The target is a DUF952 domain-containing protein from Gammaproteobacteria.

Target sequence: MRILKFKSKMLLLALSGILLMACSFDREENMNKQVYKILTISEWTEAKALGEIETALDRNDGFIHLSTAQQLAGTLAFYFKDFDSLILLQINTQDFKDEIIFEKAVPAGDRSGEFPHLYGILKVEMIKNKWEIKRDAFSLPNEIILEAENNL

Starting minibinder sequence: MKIKKIEVRPEEPNRAVAIIEDEDGNEYEVLVSIEKDEDGDQTLTYKVDEKLKGKAAEEGFAAAFAYLERQ

The predicted pose of the binder on its target:
């Protein structure tokens, strides 16, 4: 009877611990489960031919530049306003474990907040979803360059 | 601009509008549309209100995009 009680207590504690870990894990997954890469059409064509995704900027800086979903509009407006078509790629952060580090933008001061940087290889086979981005077919005034994000 | 509220309104299965209200009661829109062709190729079309500032545009885009991605 004492051994059975001990086993039951250990099981209950283990179940409570698993539930707490599961809730915490689900929250982290939902916040930054996916991250994104924006490429020009020519960069995507090269990436498909090589099987790997690395822009000239990525090579220069020593990591793959990525964005969260929340950062996409700003990234499009700040760096890609002159492009009529782009490629949006989705990757799962879980596929890279500790290789994705959230850090301040490079160069700092142009964008606020922290951006996902991949210190590793991004293979084309790791892409989970892809869209061609086209500027609005219903022509309204040009895209707005985002102001300093720290004001929010 | 300080954001009071962001509301996502679906317009079609493939289209969503994020409506951003500031503290003065002004409303701004971020439109996102995702279309898929017969070959499975996807096109994302977006428009951000030119008067929308800073993080509000980013949060609006992300809200509309996340809604459509779940469809």
């Amino acid at each position: 009877m004492r051994i059975l009680k001990f086993k039951s207590k250990m099981l209950l504690l283990a179940l409570s611990g698993i539930l707490l870990m599961a809730c915490s894990f689900d929250r982290e997954e939902n916040m930054n489960k996916q991250v994104y890469k924006i490429l020009t059409i020519s960069e995507w064509t090269e990436a498909k031919a090589l099987g790997e995704i690395e822009t000239a900027l990525d090579r220069n800086d020593g990591f793959i530049h990525l964005s969260t979903a929340q950062q996409l509009a700003g990234t499009l407006a700040f760096y890609f306003k002159d492009f009529d078509s782009l490629i949006l790629l989705q990757i799962n952060t879980q596929d890279f474990k500790d290789e994705i580090i959230f850090e301040k933008a490079v160069p700092a001061g142009d964008r606020s907040g922290e951006f996902p940087h991949l210190y590793g290889i991004l293979k084309v086979e790791m892409i989970k979803n892809k869209w061609e981005i086209k500027r609005d077919a219903f022509s309204l005034p040009n895209e707005i360059i985002l102001e300093a994000e720290n004001n929010l | 601009m300080k954001i009071k509220k962001i509301e996502v309104r679906p317009e079609e299965p493939n289209r969503a509008v994020a409506i951003i209200e500031d503290e003065d009661g002004n409303e701004y829109e971020v439109l996102v549309s995702i279309e898929k062709d017969e070959d499975g190729d996807q096109t994302l079309t977006y428009k951000v209100d030119e008067k929308l500032k800073g993080k509000a545009a980013e949060e609006g885009f992300a809200a509309a995009f996340a809604y459509l991605e779940r469809q």

All structures and binding effects described here come from computational prediction, and none has been measured.

The first variant, Y46E/E58D, is a poorer predicted binder than the starting design. On the binder's fourth strand, Y46 lies against target L76 and I133; glutamate exchanges that nonpolar contact for a salt bridge to target R135. On the helix, the shorter D58 also pairs with R135, leaving target R111 and G74. The pose shifts, and binder F61 and A62 lose their contacts with the target's 70–73 stretch. The new charge pairs apparently do not cover the lost packing, and the starting sequence remains the working design.

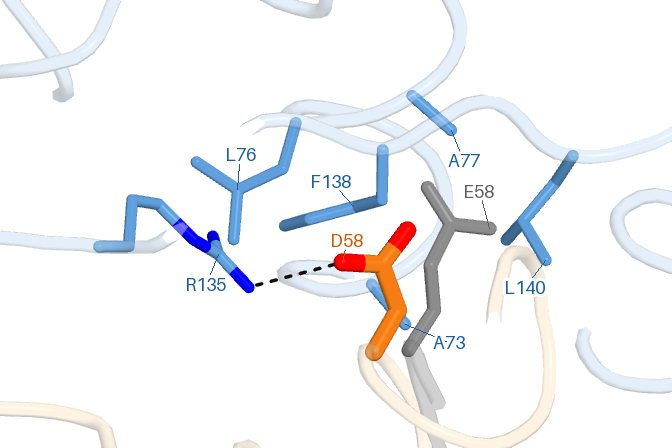
E58D near target A73, L76 and R135, with the old binder laid onto the new pose, the old side chain gray, the new one orange and target residues blue. In every panel, a dashed line is a polar contact in that particular model; the text follows the consensus of the predictions, so the two can differ.

A56D/F61Y sharply reduces predicted binding, leaving no reliable model of the complex. Binder A56 has no consistent target contact, but F61, on the same helix, rests against target L72 and A73. Tyrosine may bring its hydroxyl into nonpolar surroundings, although the aspartate could also be responsible.

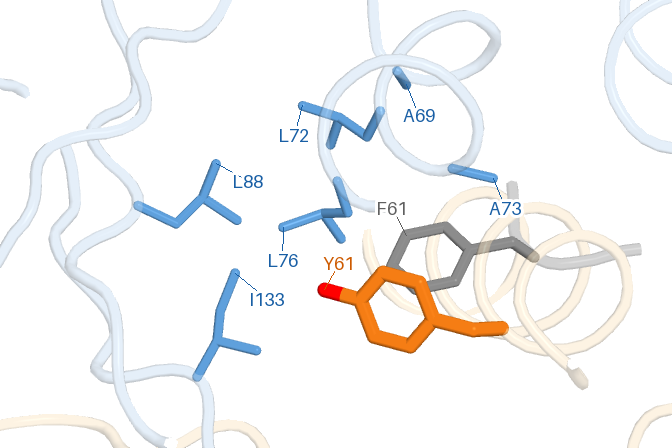
F61Y with target L72, A73, L76 and I133.

With L44I/Y46E/E69P, predicted binding is greatly reduced and the binder's placement becomes uncertain. Binder L44 sits against target W131 and I133, and isoleucine preserves its nonpolar character. Proline cannot reproduce E69's hydrogen bonds to target Y36 and Q90, and it may disturb the end of the helix, making it a plausible culprit among the three.

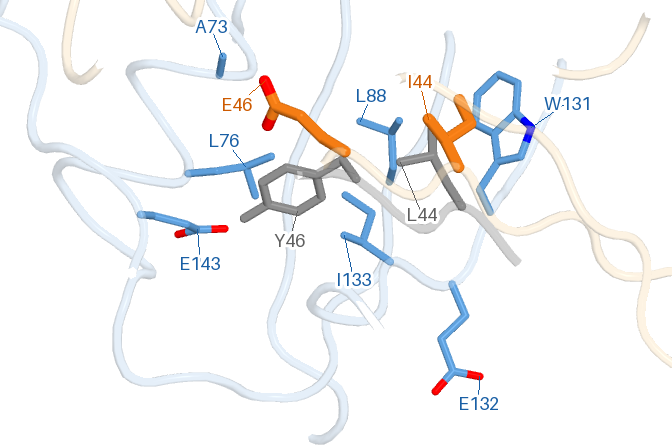
L44I and Y46E, laid onto the earlier pose, near target L76, W131 and I133.

D49N/K51E/F65H gives a much poorer predicted binder, again without a dependable pose. The two loop positions have no lasting target contact, whereas binder F65 fits among target Y36, L72 and W131. A smaller, more polar histidine probably suits that hydrophobic patch less well, though the loop mutations may contribute.

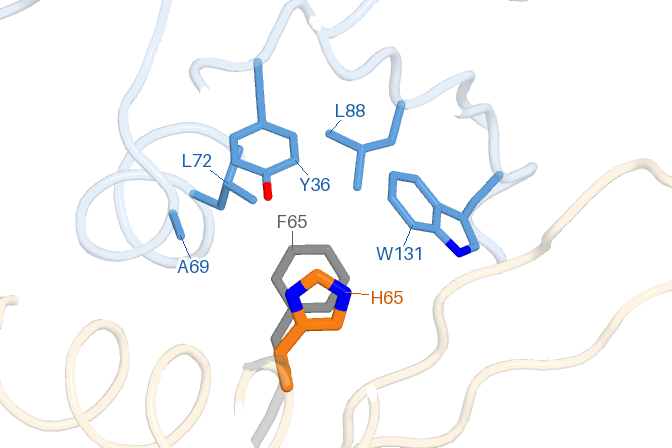
F65H, laid onto the earlier pose, among target Y36, L72 and W131.

Predicted binding drops steeply for K47S/G54Y/F61W, and no convincing complex forms. Serine lacks the reach that lets binder K47 touch target D136 and L140. Tyrosine restricts a loop glycine's backbone freedom, and tryptophan may crowd the space beside target L72 and A73. Any of these could matter.

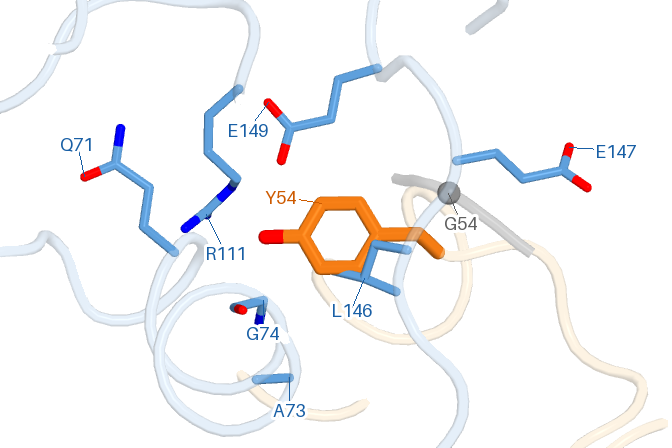
G54Y, laid onto the earlier pose, near target A73, G74 and R111.

I34W/Q42V/L44E is also a far poorer predicted binder, with an unresolved pose. All three binder positions contact target W131. Valine cannot make Q42's side-chain hydrogen bonds around target N129–W131, glutamate puts a charge where L44 meets nonpolar side chains, and tryptophan adds bulk on the neighboring strand. Their effects cannot be separated.

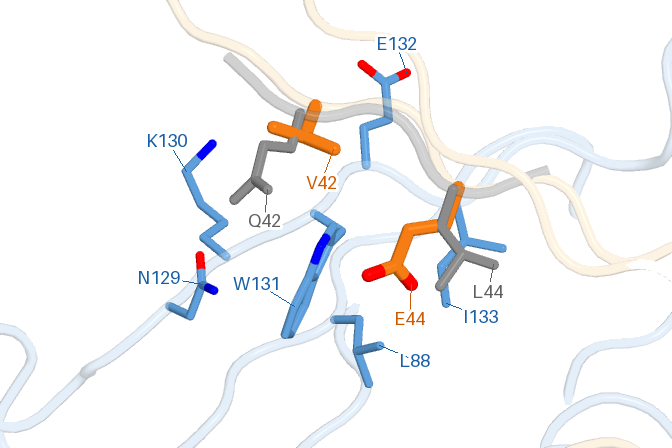
Q42V and L44E, laid onto the earlier pose, beside target N129, W131 and I133.

L44I/Y46E/A62V improves predicted binding and becomes the working design. Binder I44 retains leucine's contacts, while E46 forms backbone hydrogen bonds with target K134 and D136 and a salt bridge to R135. V62 meets target L72 and A73, where alanine touched Q70. The pose shifts: binder K55 reaches target A77, and E58 leaves G74 and R111 for L76, A77 and R135, while binder I34 parts from W131. Since the same strand mutations fared badly alongside E69P, the difference lies in adding V62, keeping E69, or both.

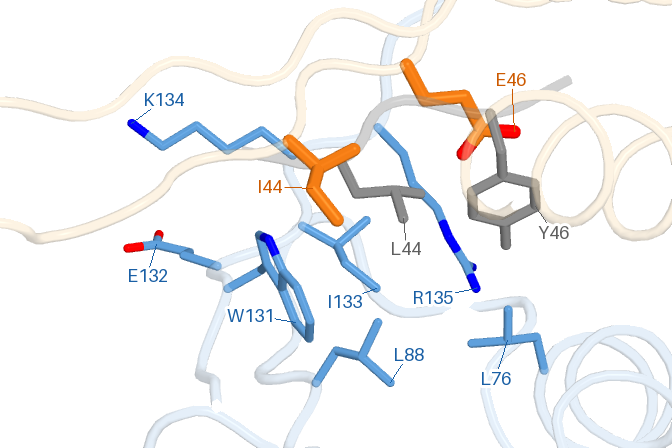
L44I and Y46E along target W131, I133, K134 and R135.

For I44V/K55A/E69R, predicted binding is much reduced and the complex is no longer well defined. Valine offers less surface to target W131 and I133, and alanine shortens the side chain that reaches target A77. Arginine reverses the charge at binder position 69, now beside W131. Lost packing is a reasonable, but unisolated, explanation.

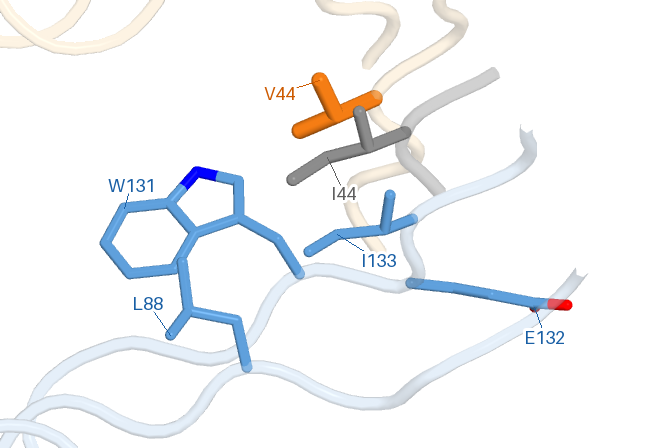
I44V beside target L88, W131 and I133.

Q42N/E58S makes a much poorer predicted binder with no trustworthy placement. Asparagine keeps the amide of binder Q42 but may be too short for its hydrogen bonds to target N129, K130 and W131. Serine can supply neither E58's salt bridge to target R135 nor its reach across A73, L76 and A77.

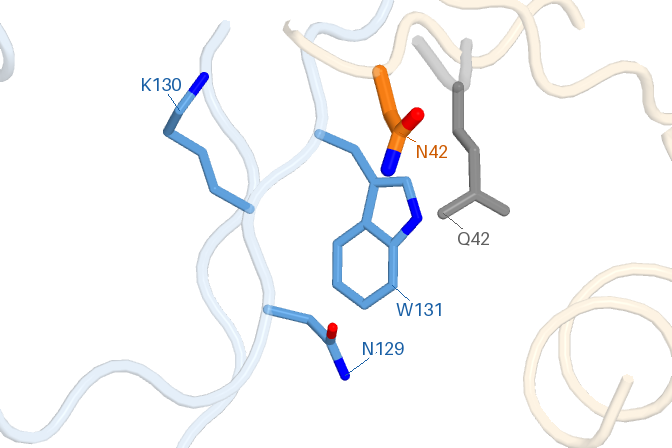
Q42N near target N129, K130 and W131.

A large reduction in predicted binding follows E46R/V48W, and the pose is again indeterminate. Arginine at binder position 46 would face target R135, turning attraction into likely repulsion. Tryptophan puts a large ring where V48 only grazes target D136, possibly crowding the end of the paired strands.

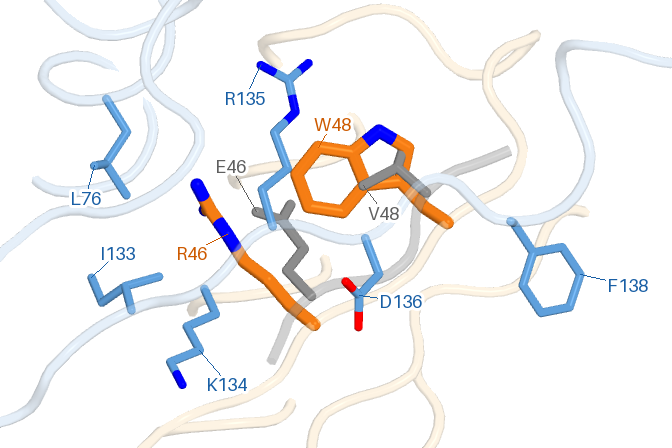
E46R and V48W near target R135, D136 and F138.

Predicted binding is improved by V48A/K55L, and both mutations enter the working design. Binder A48 gives up valine's marginal contact with target D136. On the helix, L55 touches target A73 as well as A77, which lysine already reached. A nonpolar side chain suits these alanines and is the likelier source of the gain, though it is not tested alone.

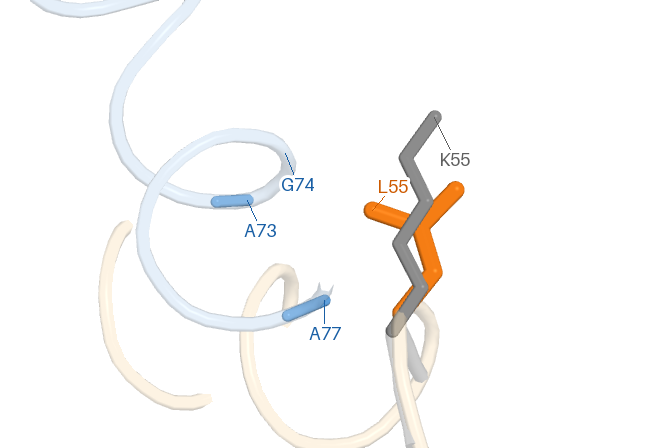
K55L beside target A73, G74 and A77.

E46D/D49N strongly reduces predicted binding, and no pose can be assigned with confidence. In the working design, binder E46 now makes its consistent contacts through the backbone, to target K134 and D136, and D49 has none. The contacts therefore explain little. Aspartate's low preference for strands, or an altered loop, could be responsible.

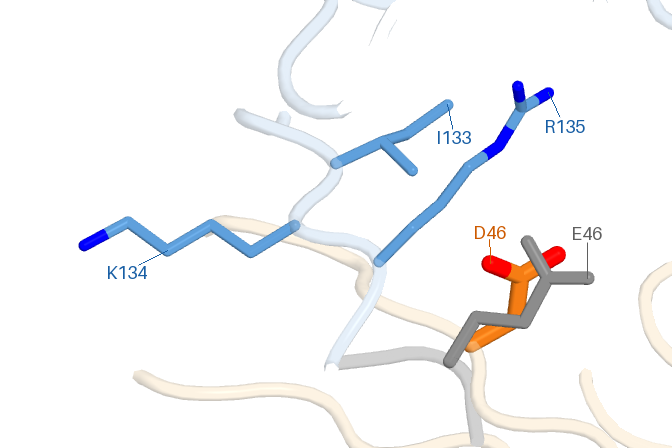
E46D, laid onto the earlier pose, near target I133, K134 and R135.

D49K/G54A is likewise a far poorer predicted binder, without a settled pose. Both mutations lie in the loop leading into the binder's helix, where G54 only brushes target A77. With so little contact to lose, the cause may be the loop's shape, since aspartate and glycine often support tight turns.

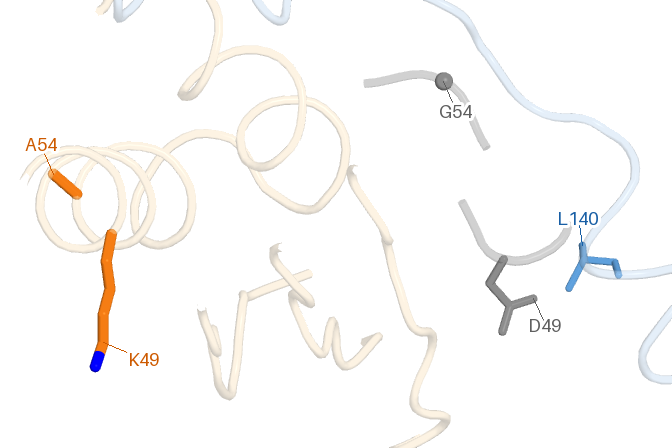
G54A and D49K, laid onto the earlier pose, with target L140.

L31H/A66M yields a better predicted binder and is carried forward as the working design. Binder position 31, on the third strand, has no regular target contact before or after. Alanine at 66 has none either, but methionine reaches target Y36 and A69. Its flexible, nonpolar side chain plausibly extends the helix's packing, although an indirect effect of H31 cannot be excluded.

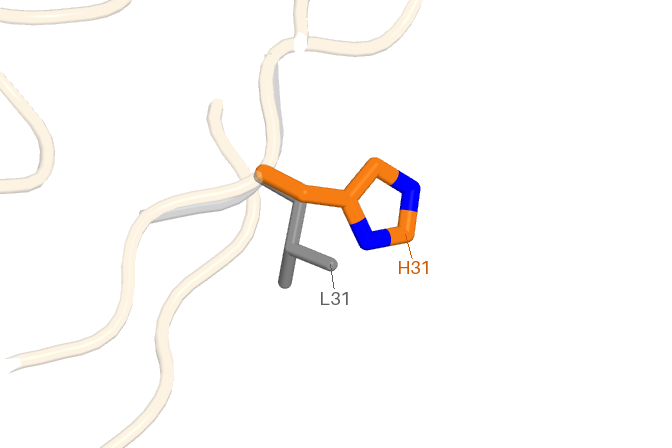
L31H, with the old binder laid onto the new pose and no target residue close enough to be drawn.

With I44K/F61R, predicted binding is severely reduced. Binder I44 and F61 share target I133 and also cover W131 and L76, respectively. The charged variant adopts a different pose, with K44 skimming target F78 and R61 pairing with target D82. Position 44's backbone hydrogen bonds vanish too, suggesting that strand pairing depends on the hydrophobic packing around it.

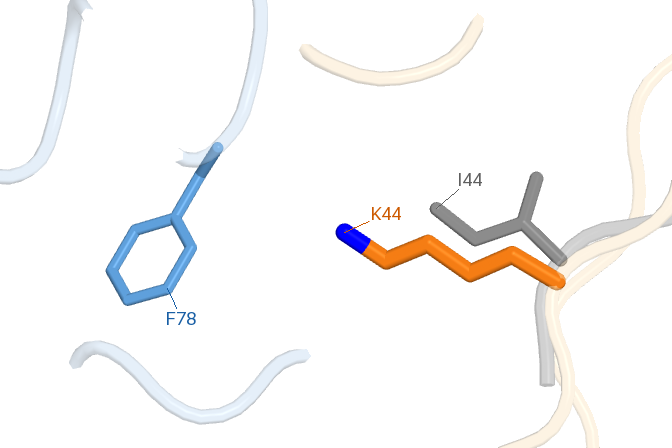
I44K near target F78, with the old binder laid onto the new pose.

Q42W/E58K produces a much poorer predicted binder. Binder W42 still touches target W131 and keeps the backbone pairing with E132, but loses glutamine's side-chain hydrogen bonds. K58 retains contact with target A73, L76 and A77 while placing a positive charge near R135. Packing thus survives at both positions, pointing to the polar interactions as the loss. A new salt bridge from binder D41 to target K130 does not compensate.

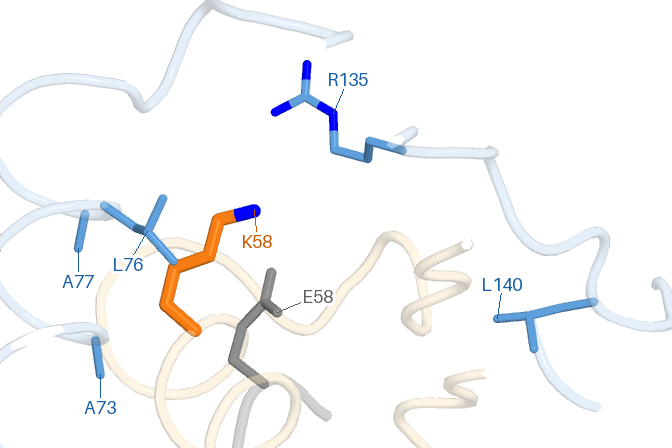
E58K with target A73, L76, A77 and R135.

E46S/R70M leaves predicted binding essentially unchanged, and the working design stays as it is. Binder S46 keeps both backbone hydrogen bonds to target K134 and D136, while M70 loses only arginine's faint contact with target A69. In this setting, position 46 appears to serve mainly through its backbone and does not require a negative charge.

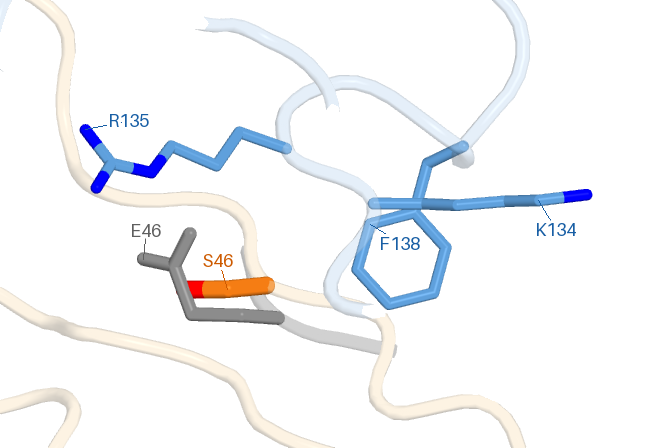
E46S beside target K134, R135 and F138.

Predicted binding is greatly reduced in G54L/V62Q. Binder L54 adds contacts with target A77 and K81, and Q62 hydrogen-bonds to the backbone of target Q70, L72 and A73, giving up valine's nonpolar contact with L72. Binder F65 gains L72 and M66 gains Q70, but L55 loses A73 and M66 loses Y36. The new interactions may come at the expense of the helix's fit or the loop's geometry.

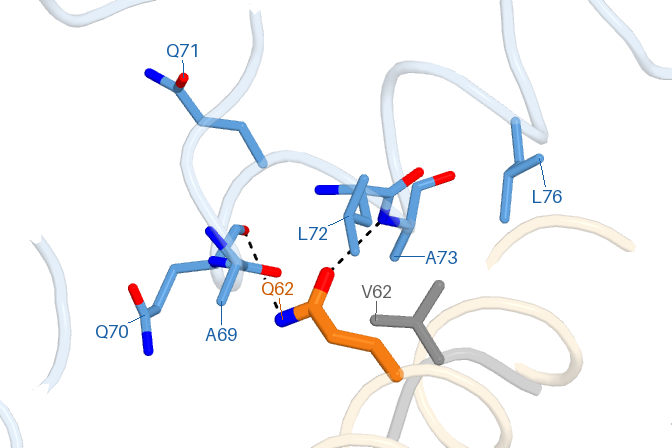
V62Q near target Q70, L72 and A73.

The best design overall carries L31H/L44I/Y46E/V48A/K55L/V62 in place of A62 and M66 in place of A66. It is a far better predicted binder than the start, with a confidently modelled interface.

Final sequence: MKIKKIEVRPEEPNRAVAIIEDEDGNEYEVHVSIEKDEDGDQTITEKADEKLKGLAAEEGFVAAFMYLERQ

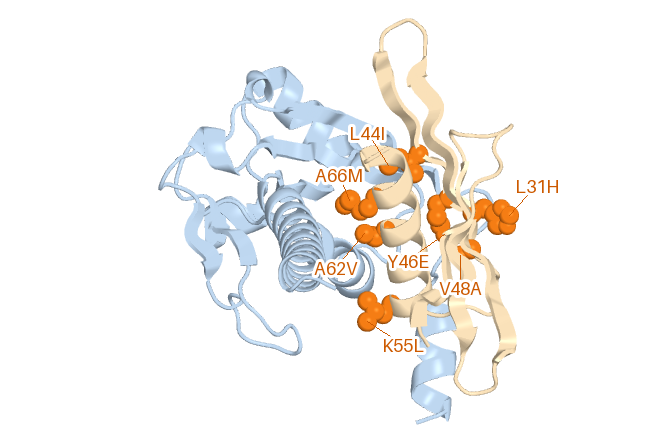
The whole final complex, with the target pale blue, the binder pale orange and side chains that differ from the start shown as orange spheres.

The predictions favor a binder that pairs a strand with the target's E132–D136 stretch and lays a helix across the adjacent nonpolar surface. Along the binder's strand, positions 42, 44 and 46 supply backbone hydrogen bonds. Position 42 favors glutamine, whose amide reaches target N129–W131, and position 44 favors leucine or isoleucine against W131 and I133. Position 46 accepts glutamate or serine, while variants containing aspartate or arginine there fare poorly.

On the binder's helix, the favored residues are leucine at 55 over target A73 and A77, phenylalanine at 61 against L76 and I133, valine at 62 against L72 and A73, phenylalanine at 65 against L88 and W131, and methionine at 66 reaching Y36 and A69. Two glutamates complete this face: E58 pairs with target R135, and E69 hydrogen-bonds to Q90.

The predictions disfavor charges at binder positions 44 and 61, polar replacements at 62 and 65, and proline or arginine at 69. Every variant altering binder Q42, D49, G54, E58 or F61 is a poorer predicted binder, even though D49 and G54 have little or no target contact. Because the mutations always come in combinations, these preferences for individual positions remain inferences.